# A minibinder against soluble lytic murein transglycosylase

The binder covers a patch of helices and loops on soluble lytic murein transglycosylase from Fusobacteriaceae, where aromatic and aliphatic side chains lie alongside polar and acidic ones. All structures and binding effects described here are computed, not measured.

Target sequence: MKKILFFIIFNCLFKVYADVDLKEYYQQKIIDPNKAITAYNDVHRFSKEFNVDEKLITAIIEVESNFSNEIKSKKGAIGLMQIMPGTAELLNIDPNDLTQNIYGGIKYFKFLLEKNNNYIPFALAAYNAGQGNIVKYDSIPPFPETHSYIEEVLNIYNNLTGINNTFFSNEFSNTNFNWEA

Starting binder sequence: MEALEELKKYFSEKQAKKIYQYYKLVKDPNQPEGAKLVAKANIFYLLHKYSKNKELAEEIFKELV

Here is the predicted structure of the unmutated complex.
């Protein structure tokens, strides 16, 4: 009886360790508790609205801004999801507003998923390097920054899901993946 | 070299050579892991695009990668 109980408790703890609580994750990553709760709630609801994996969005946010909405890149990318001003204009959002930045970033990433047949490595490449470069090279372009970006995002995603990412195995998910044009 | 000839059984020479260039990157122990990951993604993309047959593309991908 004690051995069985110990085994059950150990497996439950191991399982809990492998399954990250995103609300708690945002609270650990964002010092301002109001901003942390807002960011989590916005990611949660908008990811559901656009049918995108919220843990993947969280990994993108971590690589893009380390959860800071106050940063601006040398190229002018703004906020939590590093939205370019031209993209913000097309989406009709204020990229300096936390909620609008998250909304716009998720909507734009969903658009890139659709442009790339829901193939996540290509949507990530497009988010970092621009869809125009995916079209130009008919591939993920040979940009070391873009390659590192994809690797970093997918590594964080693996940690958040507790699952070995199928993108590093010989099994890229083929659910809803349509190559027929 | 054997991989290139195997690819030519299913694809044009031009198509097979393009896939093969990424295959060489995957097999190069000196390439960064990010570059190998991207090469695998590009092989997967091209196999699906060129074959237009999901099952064949995945079978070939498993054999190459």
């Amino acid at each position: 009886m004690k051995k069985i109980l110990f085994f059950i408790i150990f497996n439950c703890l191991f399982k809990v360790y492998a399954d990250v609580d995103l609300k708690e994750y945002y609270q650990q990553k964002i010092i301002d508790p109001n901003k942390a709760i807002t960011a989590y709630n916005d990611v949660h609801r908008f990811s559901k609205e656009f049918n995108v994996d919220e843990k993947l969005i969280t990994a993108i946010i971590e690589v893009e801004s380390n959860f800071s909405n106050e940063i601006k890149s040398k190229k002018g990318a703004i906020g939590l999801m590093q939205i370019m001003p031209g993209t913000a204009e097309l989406l009709n959002i204020d990229p300096n507003d936390l909620t609008q930045n998250i909304y716009g970033g998720i909507k734009y990433f969903k658009f890139l998923l659709e442009k790339n047949n829901n193939y996540i490595p290509f949507a990530l490449a497009a988010y970092n390097a621009g869809q125009g470069n995916i079209v130009k090279y008919d591939s993920i372009p040979p940009f070391p920054e873009t390659h590192s970006y994809i690797e970093e995002v997918l590594n964080i995603y693996n940690n958040l899901t507790g699952i070995n990412n199928t993108f590093f195995s010989n099994e890229f998910s083929n659910t809803n993946f349509n190559w027929e044009a | 070299m054997e991989a290139l000839e195997e690819l030519k059984k299913y694809f044009s020479e031009k198509q097979a050579k393009k896939i093969y260039q990424y295959y060489k990157l995957v097999k190069d122990p000196n390439q960064p892991e990010g570059a190998k990951l991207v090469a695998k993604a590009n092989i997967f993309y091209l196999l699906h695009k060129y074959s237009k047959n999901k099952e064949l593309a995945e079978e070939i991908f498993k054999e190459l990668v």

The patch includes target Tyr119, Pro121 and Phe122, a loop from Asp138 to Ile140, a helix bearing His147 and Glu151, and an aromatic-rich stretch from Phe167 to Trp179. The 65-residue binder meets it mainly through helix 3. Below, every residue numbered above 100 is the target's. Each variant is made from, and compared with, the best design so far, called the parent.

## Helix 3 and the loop after it

Does N42S weaken or strengthen the binder's grip?

Prediction: It weakens it greatly. Binder Asn42, in helix 3, lies against target Ser139 and Ile140 and hydrogen-bonds to the Ile140 backbone. Serine may be too short to reach that backbone, though the variant cannot be placed reliably enough to tell.

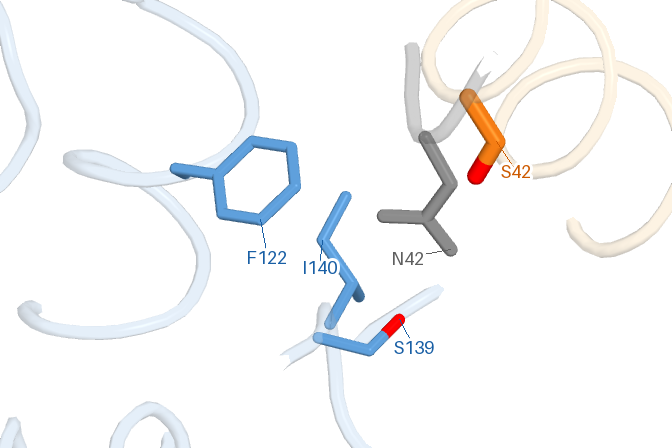
N42S is shown near target Phe122, Ser139 and Ile140, with the old side chain gray, the new one orange and target residues blue. Here and below, any dashes link polar atoms that lie close in one sampled model; the text follows the consensus of the predictions, so the two can differ.

Does N53D strengthen binding?

Prediction: No, modelled binding stays about the same. Neither asparagine nor aspartate makes a lasting target contact from this binder loop, so the added charge probably has little to act on.

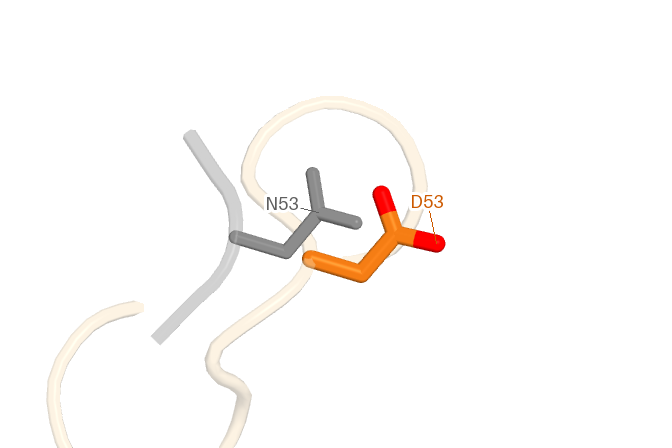
N53D is shown with no target residue close enough to draw.

If only variants that improve binding are worth keeping, does L37R qualify?

Prediction: It doesn't; expected binding is flat. Binder Leu37 rests against target Glu151 and Phe168, whereas arginine forms a salt bridge with Glu151 and meets Phe167. The binder shifts and its Asn42 no longer nestles against Ile140, which may offset the new charge pair.

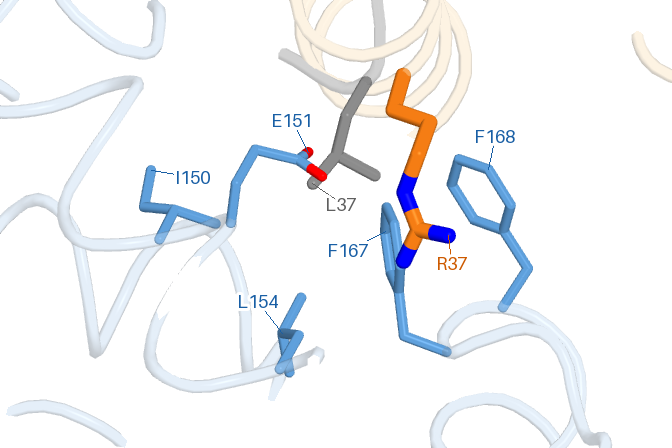
L37R is shown with target Glu151, Phe167 and Phe168.

What's the binding verdict on F44E?

Prediction: Indifferent, with no real computed change. Binder Phe44 sits among target Tyr119, Phe172, Phe177 and Trp179. Glutamate instead touches Phe168 and hydrogen-bonds to Tyr119 and the Ser169 backbone, apparently compensating for the lost ring. The starting design remains the parent.

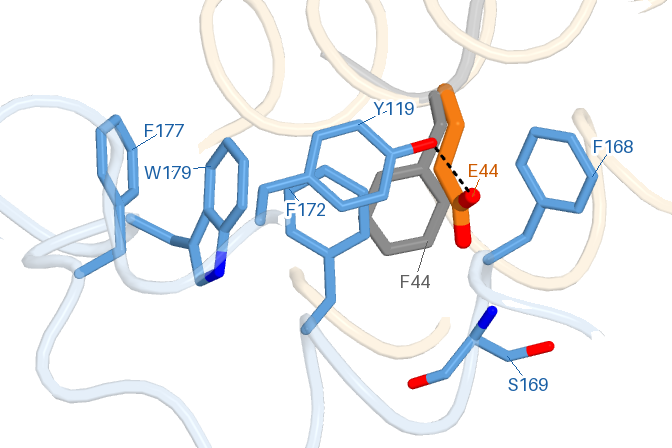
F44E is shown with target Tyr119, Ser169, Phe172, Phe177 and Trp179.

## Around target Ser139 and Glu151

Does Y22F loosen or tighten the binder's hold?

Prediction: It tightens it, and Y22F is carried forward. Binder Tyr22, in helix 2, hydrogen-bonds to target Ser139; phenylalanine lacks the hydroxyl and simply leans against that residue. Binder Phe44 also gains contact with target Phe168, and binder Tyr45 with Tyr119, so the benefit may come from better seating of helix 3.

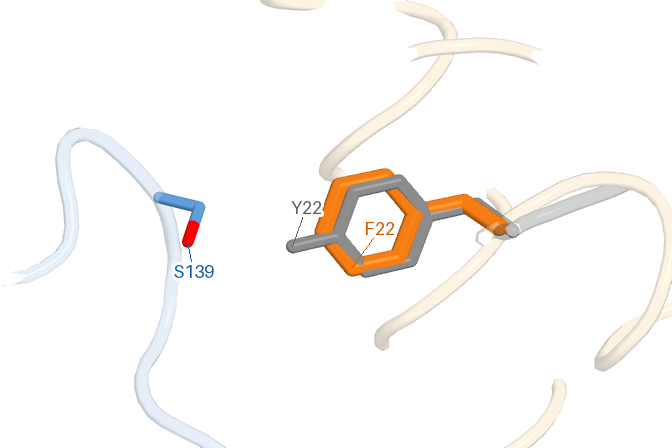
Y22F is shown beside target Ser139.

Do K18Y, K40L, K52R and N53D together strengthen binding?

Prediction: No, modelled binding gets much weaker. In the parent, Lys18 forms a salt bridge with target Asp138, Lys40 lies against Phe168, Lys52 grazes Glu180 and Asn53 has no steady partner. The variant has no dependable placement. Tyrosine cannot keep the salt bridge, but no single substitution can be blamed.

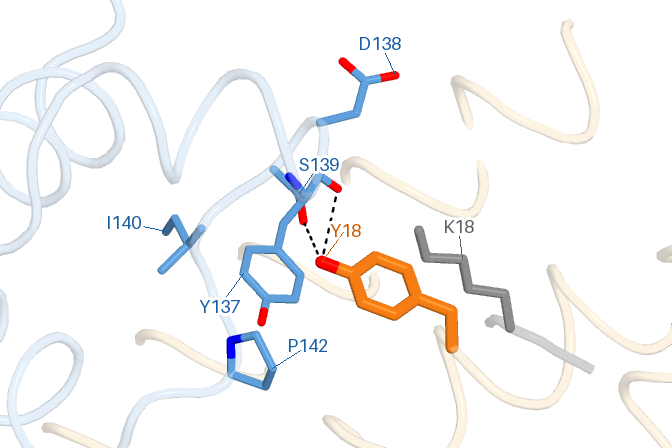
K18Y is shown with target Tyr137, Asp138 and Ser139.

Does N42Y earn a place among variants that improve binding?

Prediction: It doesn't; expected binding falls sharply. The parent's Asn42 hydrogen-bonds to the backbone of target Ile140, while the tyrosine variant cannot be positioned with confidence. Since both a smaller and a larger side chain fare badly, the site seems to need asparagine's particular size and amide group.

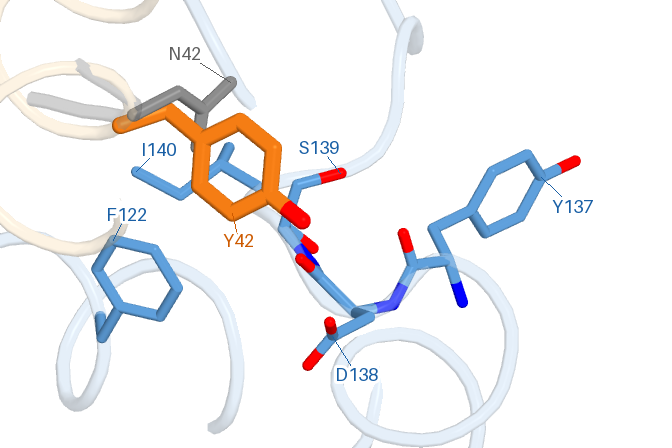
N42Y is shown with the variant laid onto the parent's pose, near target Phe122, Ser139 and Ile140.

What's the verdict on E6I, L37S, E58K and E63Y combined?

Prediction: Unfavorable, with far weaker computed binding. Binder positions 6, 58 and 63 make no stable target contact before or after, while Ser37 loses leucine's contacts with target Glu151 and Phe168. The binder moves, its Asn42 losing packing against Ile140, and its Phe44 and Phe61 leaving Phe168. L37S is a plausible cause, but is not tested alone.

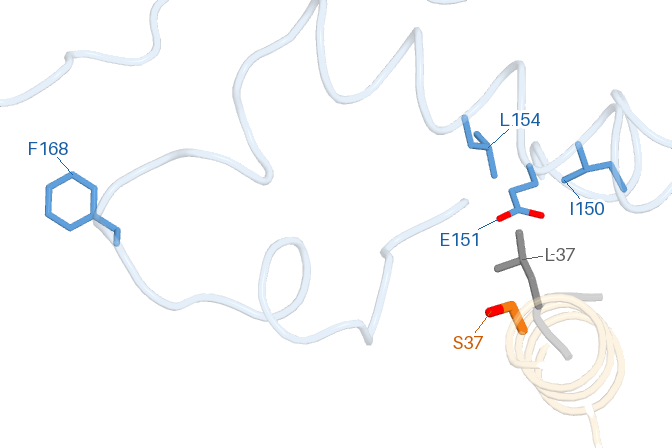
L37S is shown with target Ile150, Glu151, Leu154 and Phe168.

## The surface around target Pro121

Does A41F weaken or strengthen the grip?

Prediction: It strengthens it, and A41F joins Y22F in the parent. Binder Ala41 touches target Tyr119, Pro121 and Phe168. Phenylalanine keeps these and also reaches Ile140, Ile150 and Leu154, probably filling a hydrophobic pocket that a methyl group leaves partly empty. Among other adjustments, binder Tyr50 gains a hydrogen bond to target Asp138, while binder Lys18 loses its salt bridge there.

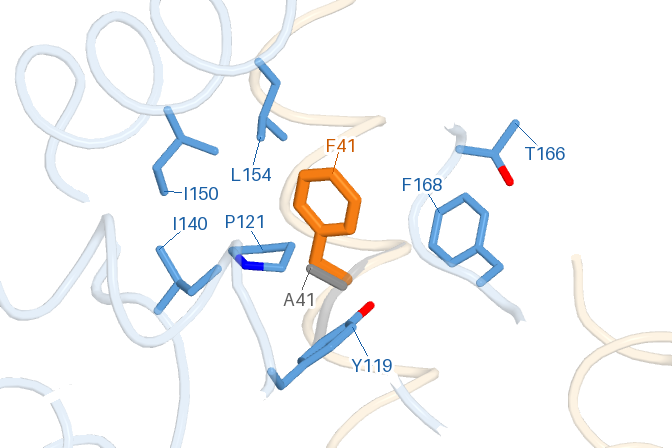
A41F is shown with target Tyr119, Pro121, Ile140, Ile150, Leu154 and Phe168.

Does combining K18Y, F41T, L46K and K49V strengthen binding?

Prediction: No, modelled binding is far weaker. Binder Thr41 loses the ring's contacts with target Ile150, Leu154 and Phe168. Val49 gives up a salt bridge to target Asp138, and binder Tyr50 lets go of it too. Binder Lys46 forms its own bridge to Asp138 and Tyr18 adds a hydrogen bond to its backbone. These polar gains may not repay an emptier pocket, although the effects cannot be separated.

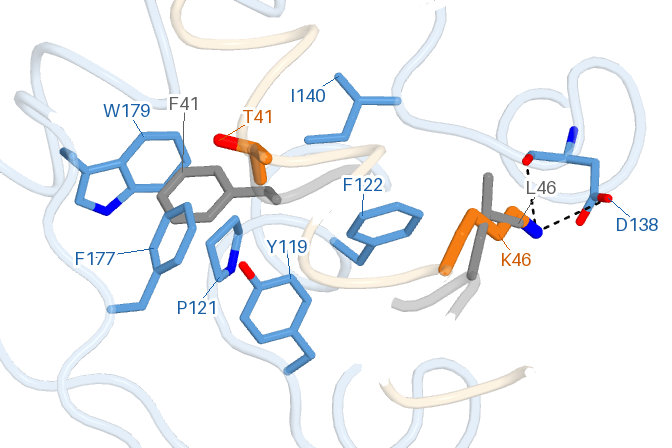
F41T and L46K are shown with target Tyr119, Pro121, Asp138 and Ile140.

With room only for improvements, does K54V qualify?

Prediction: It doesn't; expected binding is level. Binder Lys54, in helix 4, lies against target Trp179, whereas valine only brushes Asn170. Binder Tyr45 picks up contact with Trp179, perhaps covering the loss.

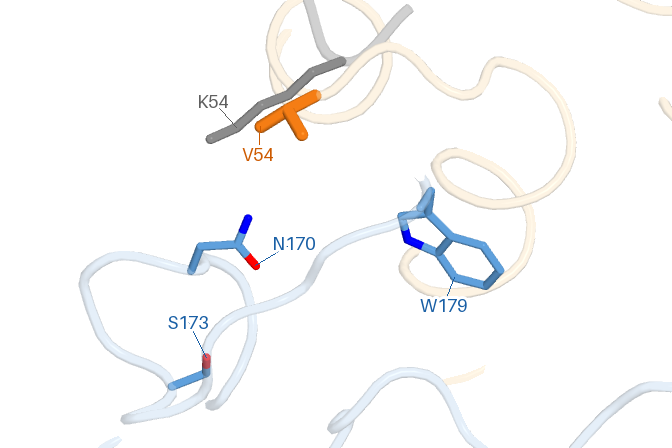
K54V is shown with target Asn170, Ser173 and Trp179.

What's the binding verdict on V38A, F41L, L46H and K54F together?

Prediction: Indifferent, with little computed change. Binder Ala38 keeps target His147 but loses Ile140. Leu41 retains Pro121, Ile140 and Phe168 without reaching Ile150 or Leu154. Binder His46 adds a hydrogen bond to the Asp138 backbone, and position 54 trades Trp179 for Ser173. Leucine may fill the pocket adequately, or gains elsewhere may hide its cost.

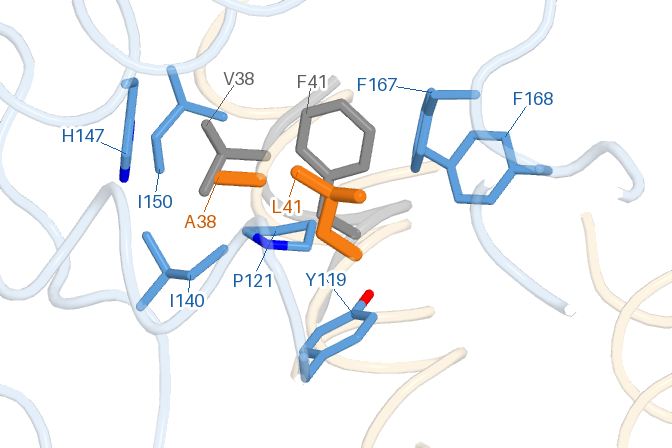
F41L and V38A are shown with target Pro121, Ile140, His147 and Phe168.

## The target's aromatic stretch and Asp138

Does H48M loosen or tighten the grip?

Prediction: Neither; the modelled grip is essentially unchanged. Binder His48 contacts target Phe177 and Trp179, and methionine keeps only Trp179 as the binder shifts. A flexible, nonpolar side chain seems an acceptable substitute beside these rings.

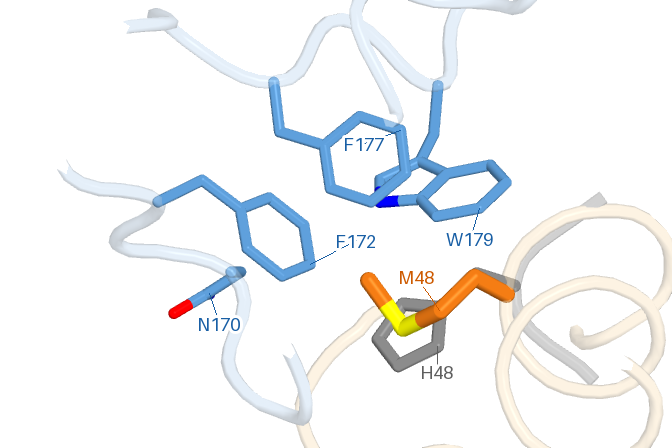
H48M is shown with target Phe172, Phe177 and Trp179.

Do V38L, K40F, F44E and N53F together strengthen binding?

Prediction: No, computed binding drops steeply. Binder position 38 trades target Ile140 for Ile150, and position 40 trades Phe168 for Phe172. Glu44 hydrogen-bonds to target Tyr119 but loses Phe168, and Phe53 finds no steady partner. In the altered pose, binder Phe41 also loses Ile150 and Phe168. F44E alone is neutral in the starting design, so the combined retreat from Phe168 may be the trouble.

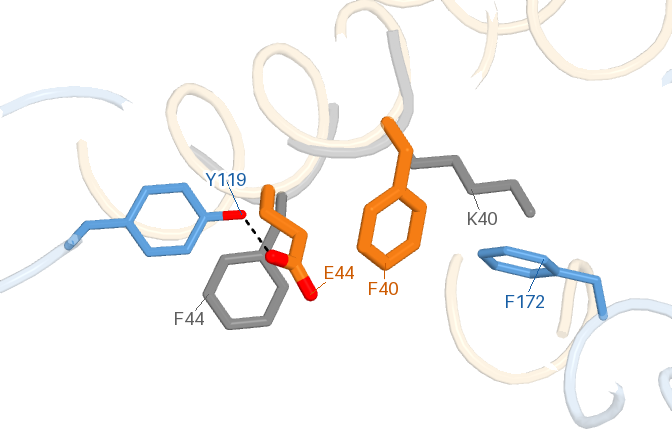
F44E and K40F are shown with target Tyr119 and Phe172, the old binder laid onto the new pose.

Does the set V38A, L46H, H48M and F61Y qualify as an improvement?

Prediction: It qualifies; expected binding rises, and all four substitutions enter the parent. Where binder Leu46 only grazes target Asp138, histidine hydrogen-bonds to that residue's backbone and rests against Ser139. The other three shed contact: Ala38 loses target Ile140, Met48 loses Trp179 and Tyr61 only skims Phe168. Meanwhile binder Leu37 gains Glu151 and Phe167, and Lys52 takes over Trp179 from Lys54. V38A, L46H and H48M also appear in neutral variants, and F61Y is never isolated, so the credit belongs to the set.

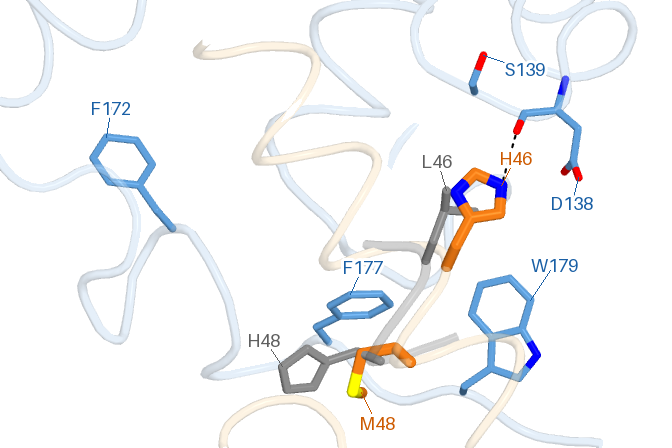
H48M and L46H are shown with target Asp138, Ser139, Phe177 and Trp179.

What's the verdict on H46K?

Prediction: Indifferent; modelled binding hardly moves. Binder Lys46 keeps the hydrogen bond to the target Asp138 backbone and adds a salt bridge, but binder positions 46 and 22 both lose Ser139. The gains and losses may cancel.

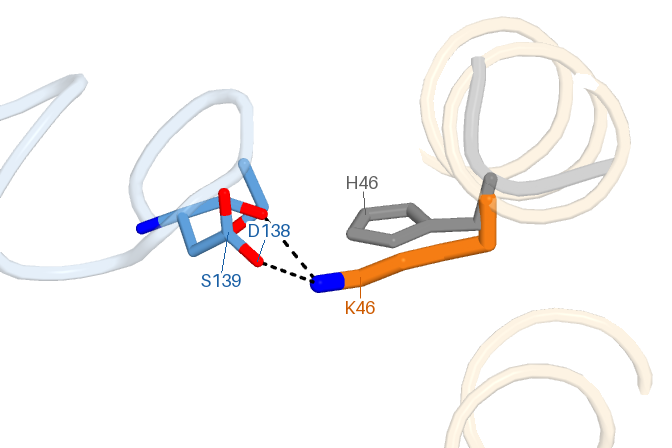
H46K is shown with target Asp138 and Ser139.

Does Y61W weaken or strengthen the binder's hold?

Prediction: Neither; the computed hold is much the same. Binder Tyr61 makes glancing contact with target Phe168, while the larger tryptophan settles against Phe168 and Phe172. The contacts do not explain why this brings no benefit.

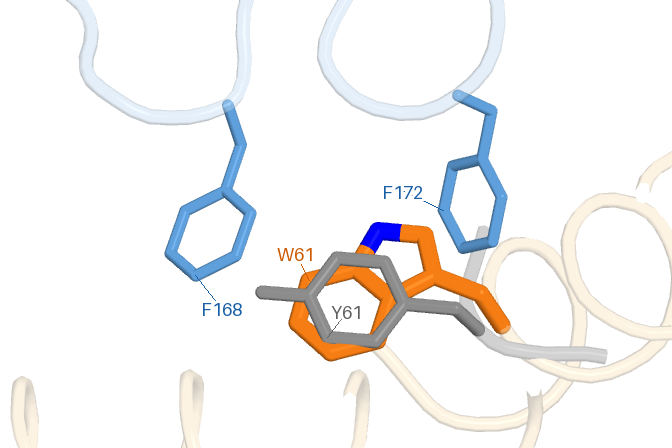
Y61W is shown with target Phe168 and Phe172.

Does K49Y strengthen binding?

Prediction: No, modelled binding gets weaker, and the parent stands. Binder Lys49 lightly touches target Asp138 and Trp179, whereas tyrosine lies against Phe177. Removing a positive charge near Asp138 may cost more than the aromatic contact returns.

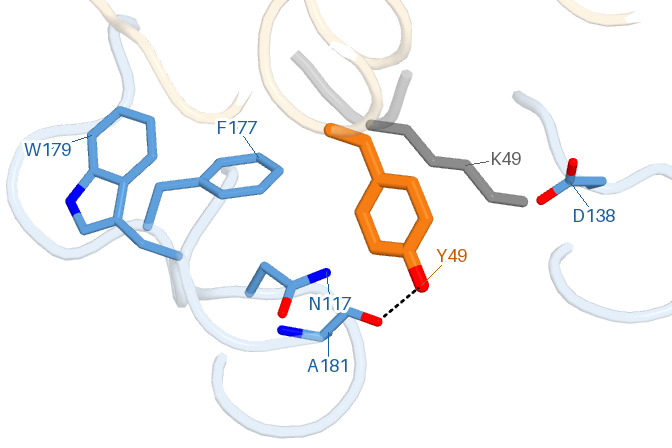
K49Y is shown with target Asp138, Phe177 and Trp179.

## The whole interface

The best design overall carries Y22F, V38A, A41F, L46H, H48M and F61Y. It is predicted to bind far better than the starting design, and its interface is modelled with confidence.

Final binder sequence: MEALEELKKYFSEKQAKKIYQFYKLVKDPNQPEGAKLAAKFNIFYHLMKYSKNKELAEEIYKELV

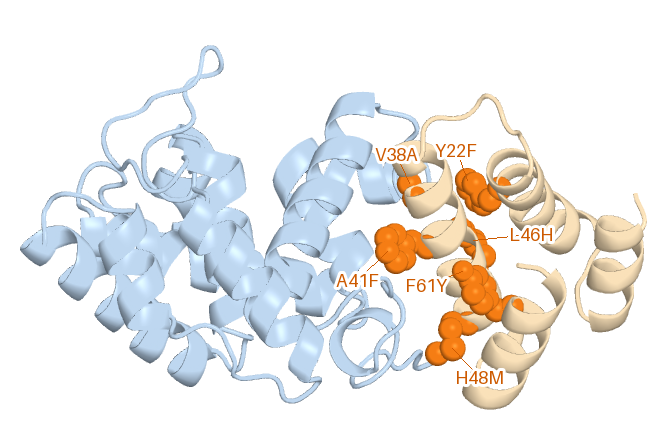
The final complex is shown with the target pale blue, the binder pale orange and side chains that differ from the start as orange spheres.

The predictions favor an interface carried by binder helix 3. Position 41 suits a large hydrophobic side chain, with phenylalanine reaching from target Pro121 to Ile150 and Leu154. Position 42 needs asparagine, hydrogen-bonded to the target's Ile140 backbone. On helix 2, position 22 does better with phenylalanine than tyrosine beside target Ser139.

Around this core, the predictions accept leucine or arginine at binder position 37, and histidine or lysine at 46 against the target's Asp138 backbone. They prefer lysine to tyrosine at 49, and support Ala38, His46, Met48 and Tyr61 as a group. They argue against serine or tyrosine at 42 and, less certainly, against small polar residues at 37 or 41 and combinations that pull away from target Phe168. An extra salt bridge or aromatic contact at the rim is not, by itself, expected to strengthen binding.